# Substitutions in an antibody Fv directed at an oyster death domain-containing protein

The target was a death domain-containing protein from Ostreidae, with the sequence: MAGVQTTERPPTDKELLLVSKHIGADFQLLGVGLGLTNAQIEQIRMNHSFSVQTQIFQMLIAWRNKEGRQATVKKFLEAVNDSSIDVDGEELERIFQL

The starting Fv, numbered sequentially along each chain, was: VH: QVQLVQSGAEVKKPGESLKISCKGSGYDVYDQLFGWVRQKPGKGLEWVGIIELLFIDKRYSPSFQGLVTFSADKSSSTAYLQWSSLQASDTAIYYCARVQVLEGGNTTLVWGQGTTVTVSS VL: QSVLTQPPSASGTPGQRVTISCSGGSSNIGSRPVNWYQQLPATAPKLLIYNNNKRPSGVSDRFSGSKSGTSASLAISGLQSVDEADYFCAAFDDRLGIILFGGGTKLTVL

This is the structural model for those sequences.
């Protein structure tokens, strides 16, 4: 069933938009954990200087674009866990329908 | 390619409320930033603030904090600037602008035609 | 509200070169690109120069911009009567999180 294997696929635009609302200003730790460079993250901050949520959303889009099909929900959740950012894990599970 | 159309001129008395609008077209759905700029008669340009429509994030210039309220209708790409109680000192032209941040953090403005607000007894 | 510093007026005769200065600080012009806007009488401002020295399509090459340190300059060569307008510099300020404008320079031709 497609629902049982939801973590081995890239997140959708809508899922990334929703998770961005739950990630805080310390998102740089997550971005590095996802494999983005500090320079890439700083460029995103400069390019979206009016909204932290937009910075987070654009960072996640950049990660997914960089890794293509390898940018899976599973890898995202592993990076969230490994970065120790302050996030509500139950909300993330709901967004990804886990 | 982005076009901004602002609501028409307003003549009001002190103490009245007012809501003016700025409708955008041609925006990228994920990149809709509306700025507000005030220009009092014979004076320069003053940044009022910005509303971003993806998350409805608002940032007011410190001089305008508590004096105006931003709101938006995402489905119609329309931003609003609002006063609960106008004063004569609010008499000005209010521009909305498309805010675009280019490579290197270059923040550019493409301006609407302006809404003239006159507040007098 | 904080402003970037511009001379309140400038003047020249047709054909001359005029410069308009804009002075700021490390949190704005010192760290962010400068834009210039032209406001003709009774009209909305129009983008004239962006990213310190770039011209949008349709802007005459008589207009040029530069930036050094915390200061910027707009130059107008071959001055024409139609250049009579208000000119504003602008930059994002990292400390305040807003756009700052200069106070504006009223350019008079002859």
């Amino acid at each position: 069933m497609a629902g049982v294997q939801t973590t081995e696929r890239p997140p959708t635009d809508k899922e990334l938009l929703l998770v961005s609302k739950h990630i805080g200003a310390d998102f740089q730790l997550l971005g590095v954990g996802l494999g983005l460079t500090n320079a890439q993250i700083e460029q995103i901050r400069m390019n979206h200087s009016f909204s932290v949520q937009t910075q987070i959303f654009q960072m996640l889009i950049a990660w997914r674009n960089k890794e293509g099909r390898q940018a899976t929900v599973k890898k995202f959740l592993e990076a969230v866990n490994d970065s120790s950012i302050d996030v509500d894990g139950e909300e993330l599970e709901r967004i990804f329908q886990l | 390619q982005v076009q901004l159309v602002q609501s028409g001129a307003e003549v009001k008395k002190p103490g009245e409320s007012l809501k003016i609008s700025c409708k955008g077209s041609g925006y990228d759905v994920y990149d809709q930033l509306f700025g507000w700029v005030r220009q009092k008669p014979g004076k320069g340009l003053e940044w009022v603030g910005i509303i971003e429509l993806l998350f409805i994030d608002k940032r007011y210039s410190p001089s305008f904090q508590g004096l105006v309220t931003f709101s938006a209708d995402k489905s119609s790409s329309t931003a609003y600037l609002q006063w609960s109680s106008l004063q004569a000192s609010d008499t000005a032209i209010y521009y909305c602008a498309r805010v675009q941040v280019l490579e290197g953090g270059n923040t550019t403005l493409v301006w609407g035609q302006g809404t003239t607000v006159t507040v007098s007894s | 509200q904080s402003v970037l510093t511009q001379p309140p007026s400038a003047s020249g005769t047709p054909g001359q070169r005029v410069t308009i200065s804009c002075s700021g600080g490390s949190s704005n012009i010192g760290s962010r690109p400068v834009n210039w806007y032209q406001q003709l009488p009774a009209t909305a401002p129009k983008l004239l120069i962006y990213n310190n020295n770039k011209r949008p399509s349709g802007v005459s090459d008589r207009f040029s911009g530069s930036k050094s340190g915390t200061s910027a300059s707009l130059a107008i060569s071959g001055l024409q009567s139609v250049d009579e307008a208000d000119y504003f510099c602008a930059a994002f300020d990292d400390r305040l999180g807003i756009i700052l404008f200069g106070g504006g320079t009223k350019l008079t031709v002859l």

All structures and binding outcomes described here were predicted by computation, and none was measured.

## Isoleucine in place of heavy-chain Gly105

The mutant with isoleucine in place of heavy-chain Gly105 was predicted to bind less tightly than the starting design, which served as the initial reference. In CDR-H3, the glycine had only grazed target Met46 and Asn47, and the larger isoleucine did little more than brush these and Gln43. Elsewhere, heavy-chain Asp57 lost its hold on target Ser51 and heavy-chain Val101 left target Phe50, although heavy-chain Leu33 and light-chain Arg32 gained contacts. A branched residue at a flexible glycine position may have shifted the interface without adding a useful contact of its own.

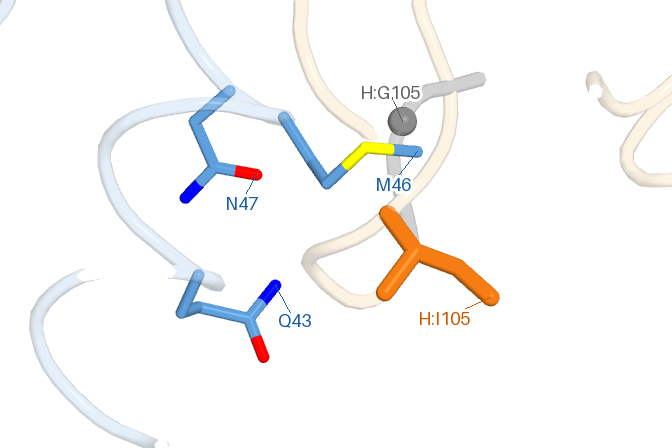
Isoleucine (orange) in place of heavy-chain Gly105 (gray), with target Gln43, Met46 and Asn47 in blue. The close-ups each come from a single predicted structure, whose polar contacts are dashed; only those that persist from model to model count as bonds in the text.

## Tyrosine in place of heavy-chain Gly105 and histidine in place of light-chain Arg32

Tyrosine in place of heavy-chain Gly105, together with histidine in place of light-chain Arg32, gave a worse predicted binder. In the reference, the glycine lay lightly against target Met46 and Asn47, and the CDR-L1 arginine against target Met46 and Ser49. The mutant could not be placed reliably on the target, so its contacts offered no explanation, and neither substitution could be blamed alone.

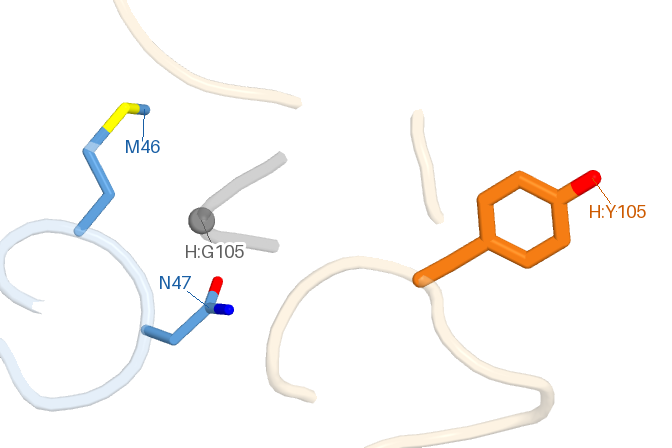
Tyrosine in place of heavy-chain Gly105, with the mutant laid onto the reference pose beside target Met46 and Asn47.

## Glutamate in place of heavy-chain Leu33 and isoleucine in place of heavy-chain Thr107

The mutant carrying glutamate in place of heavy-chain Leu33 and isoleucine in place of heavy-chain Thr107 was modelled as a stronger binder than the reference. Position 33, in CDR-H1, stayed at the margin of target Phe50, while position 107, in CDR-H3, rested against that ring before and after. Heavy-chain Trp47 now met the ring as heavy-chain Val101 left it, heavy-chain Glu52 reached target Ser51, and light-chain Arg32 formed a hydrogen bond to target Ser49. Isoleucine plausibly suited a phenyl ring better than polar threonine did, but the substitutions were not tested separately. Both were carried into the new reference.

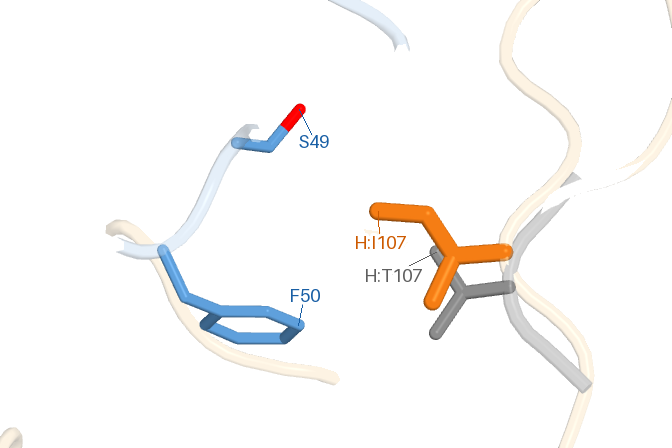
Isoleucine in place of heavy-chain Thr107, with target Ser49 and Phe50.

## Asparagine in place of heavy-chain Glu52

When binding was computed for asparagine in place of heavy-chain Glu52, the result was approximate parity with the reference. This CDR-H2 position traded its contact with target Ser51 for a hydrogen bond to target Thr54. Heavy-chain Arg59 and light-chain Arg32 gained hydrogen bonds to the target backbone, while heavy-chain Phe55 and Asp57 loosened from target Ser20 and Ser51, respectively. The gains and losses apparently cancelled, and Glu52 was kept.

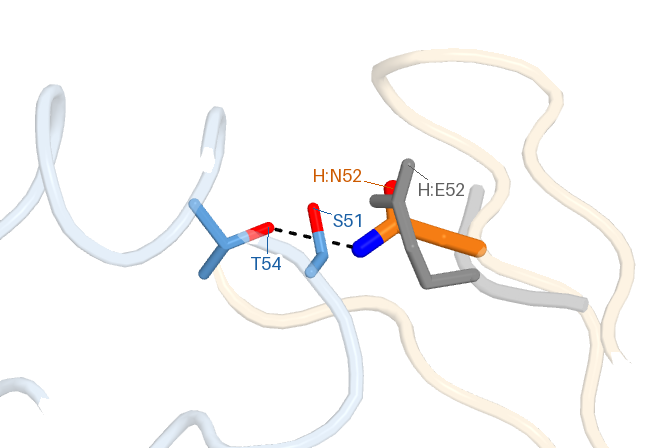
Asparagine in place of heavy-chain Glu52, with target Ser51 and Thr54.

## Leucine in place of heavy-chain Ile50 and glutamine in place of light-chain Phe92

The predicted outcome of leucine in place of heavy-chain Ile50 and glutamine in place of light-chain Phe92 was a large loss of binding. Leucine preserved the CDR-H2 contact with target Phe50. In CDR-L3, however, the phenylalanine had covered target Ser49 and Phe50, whereas glutamine offered only a hydrogen bond to the serine. Heavy-chain Trp47, Glu52 and Arg59 also lost contacts with this target loop. Removal of the aromatic ring seemed the likelier cause, although the leucine could have contributed.

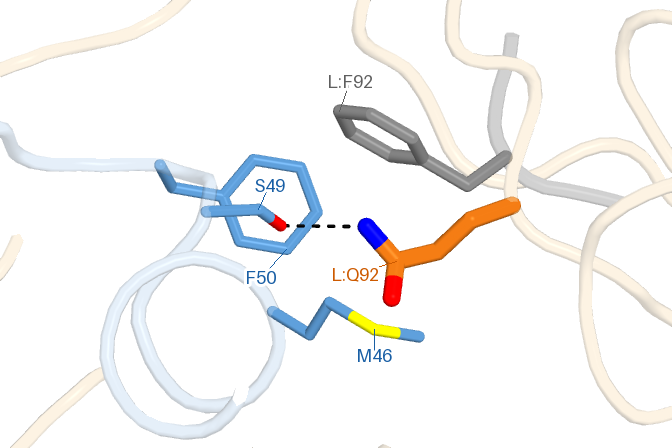
Glutamine in place of light-chain Phe92, with target Met46, Ser49 and Phe50.

## Tyrosine in place of heavy-chain Ile50

The mutant with tyrosine in place of heavy-chain Ile50 was expected to bind more tightly than the reference. Isoleucine had engaged only target Phe50, while tyrosine lay across both Phe50 and Ser51. Heavy-chain Glu33 gained a hydrogen bond to target His48, and heavy-chain Arg59 moved its bond from the backbone of target Ser49 to that of Phe50. The broad ring probably fitted this loop better, outweighing the contacts that heavy-chain Glu52 and Phe55 lost with target Ser51 and Thr54. This mutant became the reference.

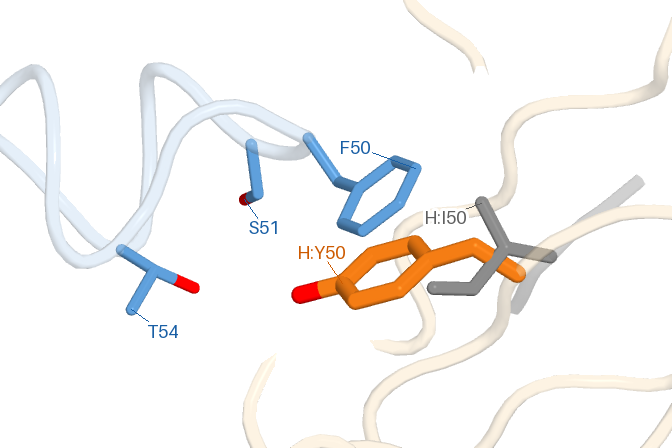
Tyrosine in place of heavy-chain Ile50, with target Phe50, Ser51 and Thr54.

## Asparagine in place of heavy-chain Gly104

Asparagine in place of heavy-chain Gly104 brought no appreciable change in predicted binding. Where the CDR-H3 glycine had skimmed target Gln43, asparagine formed a hydrogen bond to it, and the backbone of heavy-chain Gly105 bonded to target Asn47. Such bonds may only have repaid the cost of displacing water from the polar groups. The substitution was not retained.

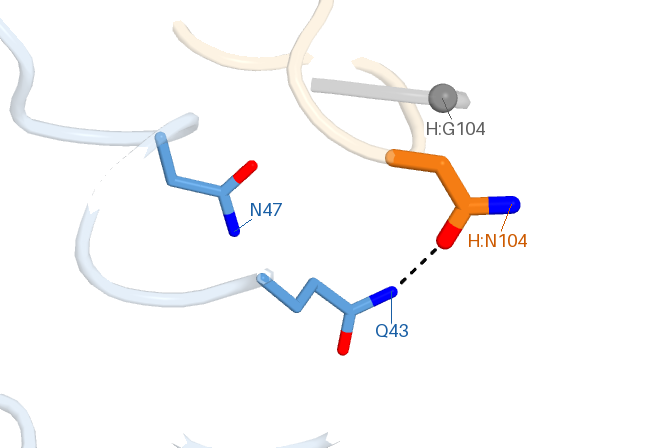
Asparagine in place of heavy-chain Gly104, with target Gln43 and Asn47.

## Isoleucine in place of light-chain Gly97

With isoleucine in place of light-chain Gly97, the Fv was a stronger predicted binder than the reference. The CDR-L3 glycine had scarcely reached target Phe50, but isoleucine settled against it, while heavy-chain Arg59 ceased to lean on that residue. A hydrocarbon side chain presumably shielded the ring from water more effectively. The substitution was added to the reference.

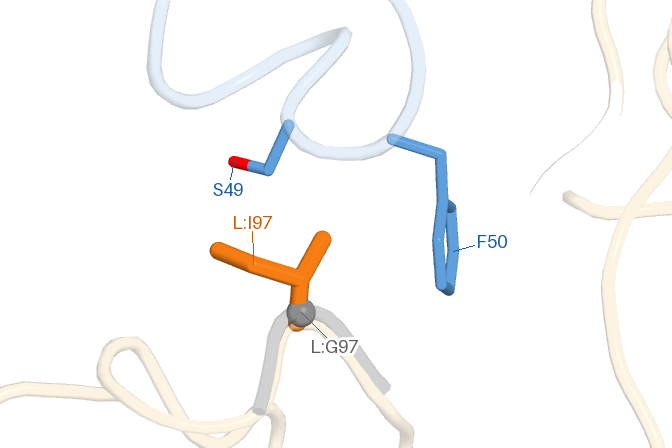
Isoleucine in place of light-chain Gly97, with target Ser49 and Phe50.

## Asparagine in place of heavy-chain Asp57 and threonine in place of heavy-chain Val101

Binding was modelled for asparagine in place of heavy-chain Asp57 with threonine in place of heavy-chain Val101, and the result was a loss relative to the reference. In CDR-H2, asparagine kept the hydrogen bond to target Ser51 but no longer fitted closely against it. In CDR-H3, threonine retained the contact with target Asn47 and added a hydrogen bond to its backbone. A neutral amide may have been a poorer partner for the serine than a carboxylate, or the threonine hydroxyl may have been costly to bury. The paired mutant could not distinguish these possibilities.

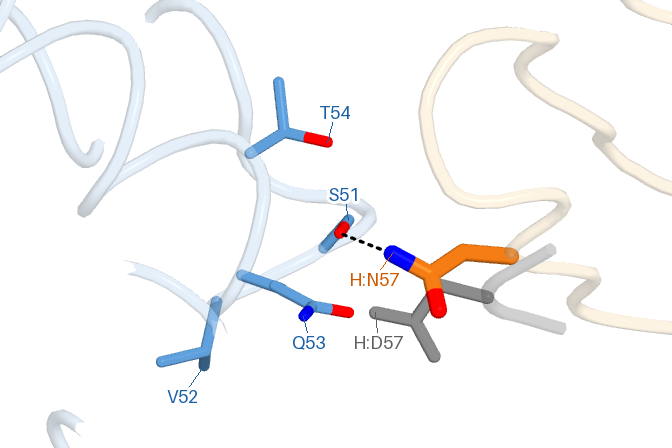
Asparagine in place of heavy-chain Asp57, with target Ser51, Val52, Gln53 and Thr54.

## Arginine in place of heavy-chain Tyr50

The computed outcome of arginine in place of heavy-chain Tyr50 was a severe loss of binding. Arginine still lay against target Phe50 but gave up the tyrosine's contact with Ser51. Heavy-chain Asp57 also loosened from that serine, as did heavy-chain Phe55 from target Ser20. A flexible, charged side chain was probably ill suited to the largely nonpolar surroundings of the target ring.

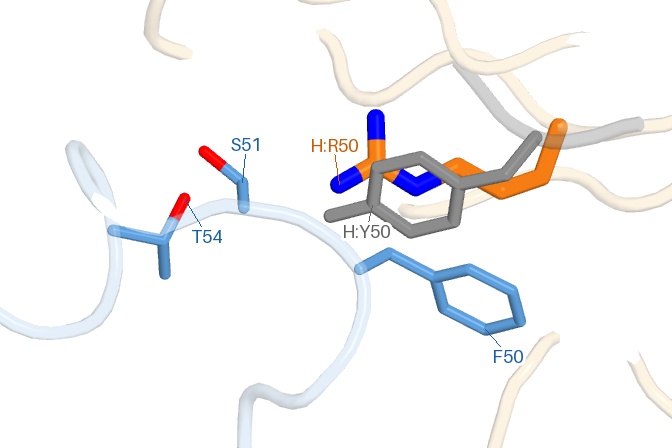
Arginine in place of heavy-chain Tyr50, with target Phe50, Ser51 and Thr54.

## Glutamine in place of light-chain Lys54

The mutant with glutamine in place of light-chain Lys54 was predicted to bind about as well as the reference. Neither residue at this CDR-L2 position made a persistent contact with the target, which probably explained why removing the charge mattered so little. The lysine was kept.

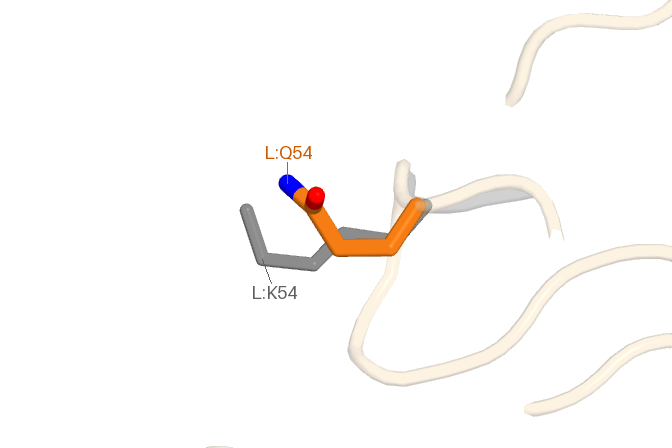
Glutamine in place of light-chain Lys54, with no target residue near enough to be drawn.

## Lysine in place of heavy-chain Tyr50 and threonine in place of heavy-chain Ile107

Lysine in place of heavy-chain Tyr50, combined with threonine in place of heavy-chain Ile107, gave a far worse predicted binder. Like arginine, lysine held on to target Phe50 but not Ser51, and heavy-chain Asp57 again loosened from that serine. Ile107 by now made only glancing contacts with target Met46, Asn47, Ser49 and Phe50, of which threonine kept just Asn47. New contacts from heavy-chain Tyr30 to target Ile61 and heavy-chain Glu33 to target Phe50 did not compensate. The resemblance to the arginine mutant pointed to the lysine, without excluding a cost from the threonine.

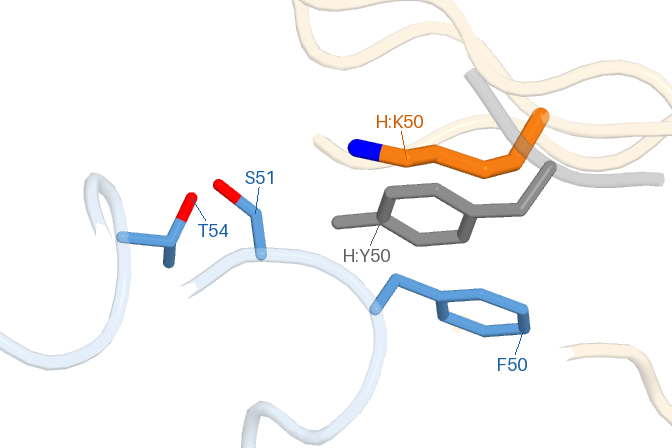
Lysine in place of heavy-chain Tyr50, with target Phe50, Ser51 and Thr54.

## Glycine in place of heavy-chain Glu103

The mutant with glycine in place of heavy-chain Glu103 was essentially no different from the reference in predicted binding. The CDR-H3 glutamate had no lasting contact with the target, and glycine merely brushed target Gln43 and Asn47. Heavy-chain Arg59 exchanged its hydrogen bond to the backbone of target Phe50 for close contact with that residue. The glutamate thus appeared to contribute little, and the reference was left unchanged.

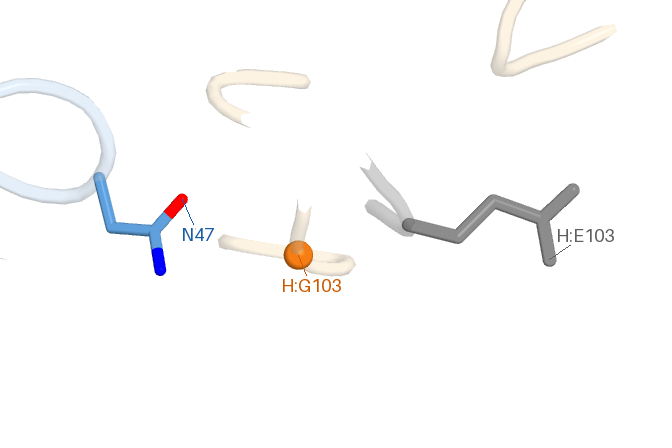
Glycine in place of heavy-chain Glu103, with target Asn47.

## Glycine in place of heavy-chain Glu103 and asparagine in place of heavy-chain Gly104

When glycine in place of heavy-chain Glu103 and asparagine in place of heavy-chain Gly104 were examined together, computed binding was about level with the reference. Position 103, previously free of steady contact, grazed target Asn47, and position 104 drew closer to target Gln43 without the hydrogen bond seen in the single mutant. Substitutions that were neutral apart remained so together, and neither was adopted.

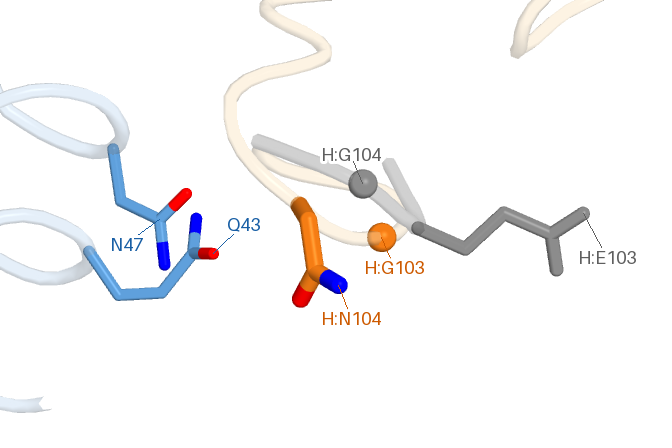
Asparagine in place of heavy-chain Gly104 and glycine in place of heavy-chain Glu103, with target Gln43 and Asn47.

## Phenylalanine in place of heavy-chain Tyr50

The outcome of phenylalanine in place of heavy-chain Tyr50 was no real change in predicted binding. The new ring covered target Phe50 and Ser51 as tyrosine had. Taken with the isoleucine, arginine and lysine results, this suggested that the aromatic ring mattered and the hydroxyl was dispensable. Tyrosine stayed in the reference.

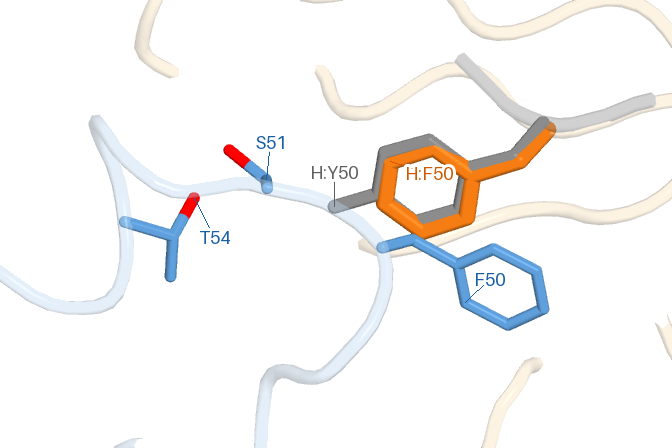
Phenylalanine in place of heavy-chain Tyr50, with target Phe50, Ser51 and Thr54.

## Aspartate in place of light-chain Arg32 and threonine in place of light-chain Ile98

The mutant with aspartate in place of light-chain Arg32 and threonine in place of light-chain Ile98 was expected to bind much less tightly than the reference. The arginine had lain along target Met46 and formed hydrogen bonds to its backbone and to target Ser49, whereas the short, acidic aspartate made no stable contact. Position 98, in CDR-L3, remained at the fringe of target Phe50. Closer contacts from heavy-chain Phe55 to target Thr54 and heavy-chain Ile107 to target Phe50 did not rescue the mutant. Loss of the arginine was the more plausible cause, though it was not isolated.

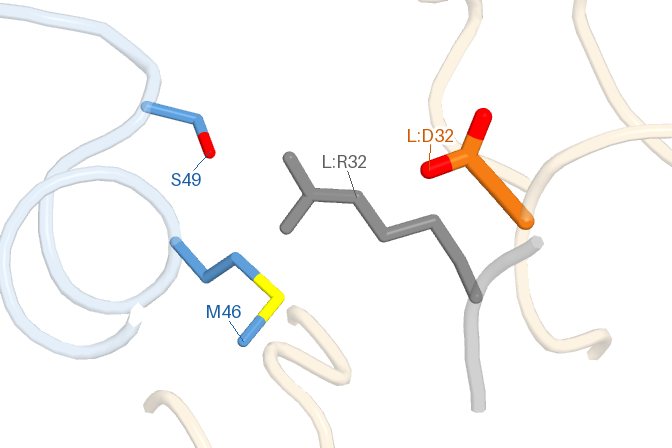
Aspartate in place of light-chain Arg32, with target Met46 and Ser49.

## The resulting design and the preferences of the target

The best design carried glutamate in place of Leu33, tyrosine in place of Ile50 and isoleucine in place of Thr107 in the heavy chain, with isoleucine in place of light-chain Gly97. It was predicted to bind far better than the starting Fv, and its interface was modelled with confidence.

Its sequence was: VH: QVQLVQSGAEVKKPGESLKISCKGSGYDVYDQEFGWVRQKPGKGLEWVGYIELLFIDKRYSPSFQGLVTFSADKSSSTAYLQWSSLQASDTAIYYCARVQVLEGGNITLVWGQGTTVTVSS VL: QSVLTQPPSASGTPGQRVTISCSGGSSNIGSRPVNWYQQLPATAPKLLIYNNNKRPSGVSDRFSGSKSGTSASLAISGLQSVDEADYFCAAFDDRLIIILFGGGTKLTVL

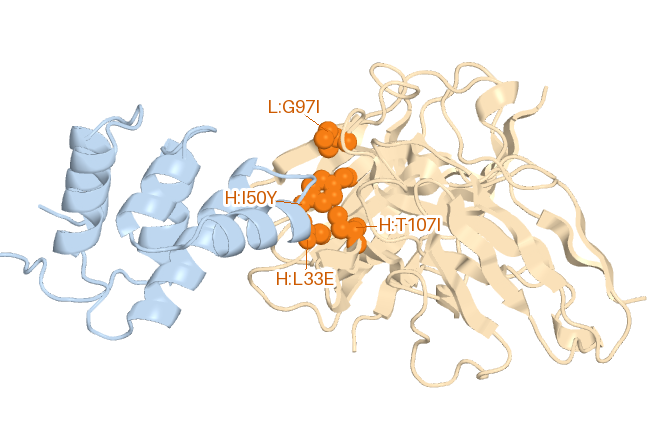
The whole final complex, with the target in pale blue, the binder in pale orange and the side chains that differ from the start as orange spheres.

Above all, the predictions favored aromatic and aliphatic side chains around Phe50 in the target's His48 to Ser51 loop. Heavy-chain Trp47 and Tyr50 and light-chain Phe92, Ile97 and Ile99 supplied this enclosure. Heavy-chain position 50 did best with tyrosine or phenylalanine, and light-chain position 97 did better with isoleucine than with glycine. Heavy-chain Glu33 and Ile107 were favored as a pair.

Around this core, the favored design kept hydrogen bonds from light-chain Arg32 to target Met46 and Ser49, from heavy-chain Asp57 to target Ser51, and from heavy-chain Arg59 to the backbone of target Phe50, with heavy-chain Val101 against target Asn47. Heavy-chain Tyr30, Leu54 and Phe55 covered the helical surface around target Leu17 and Phe57, although they were never varied.

The predictions disfavored a positive charge at heavy-chain position 50 and bulk at heavy-chain position 105. On the weaker evidence of paired substitutions, they also argued against giving up light-chain Phe92 or Arg32, or heavy-chain Asp57 together with Val101. New hydrogen bonds from heavy-chain positions 52 and 104 brought no predicted benefit, whereas every predicted gain included a larger or less polar side chain set against target Phe50.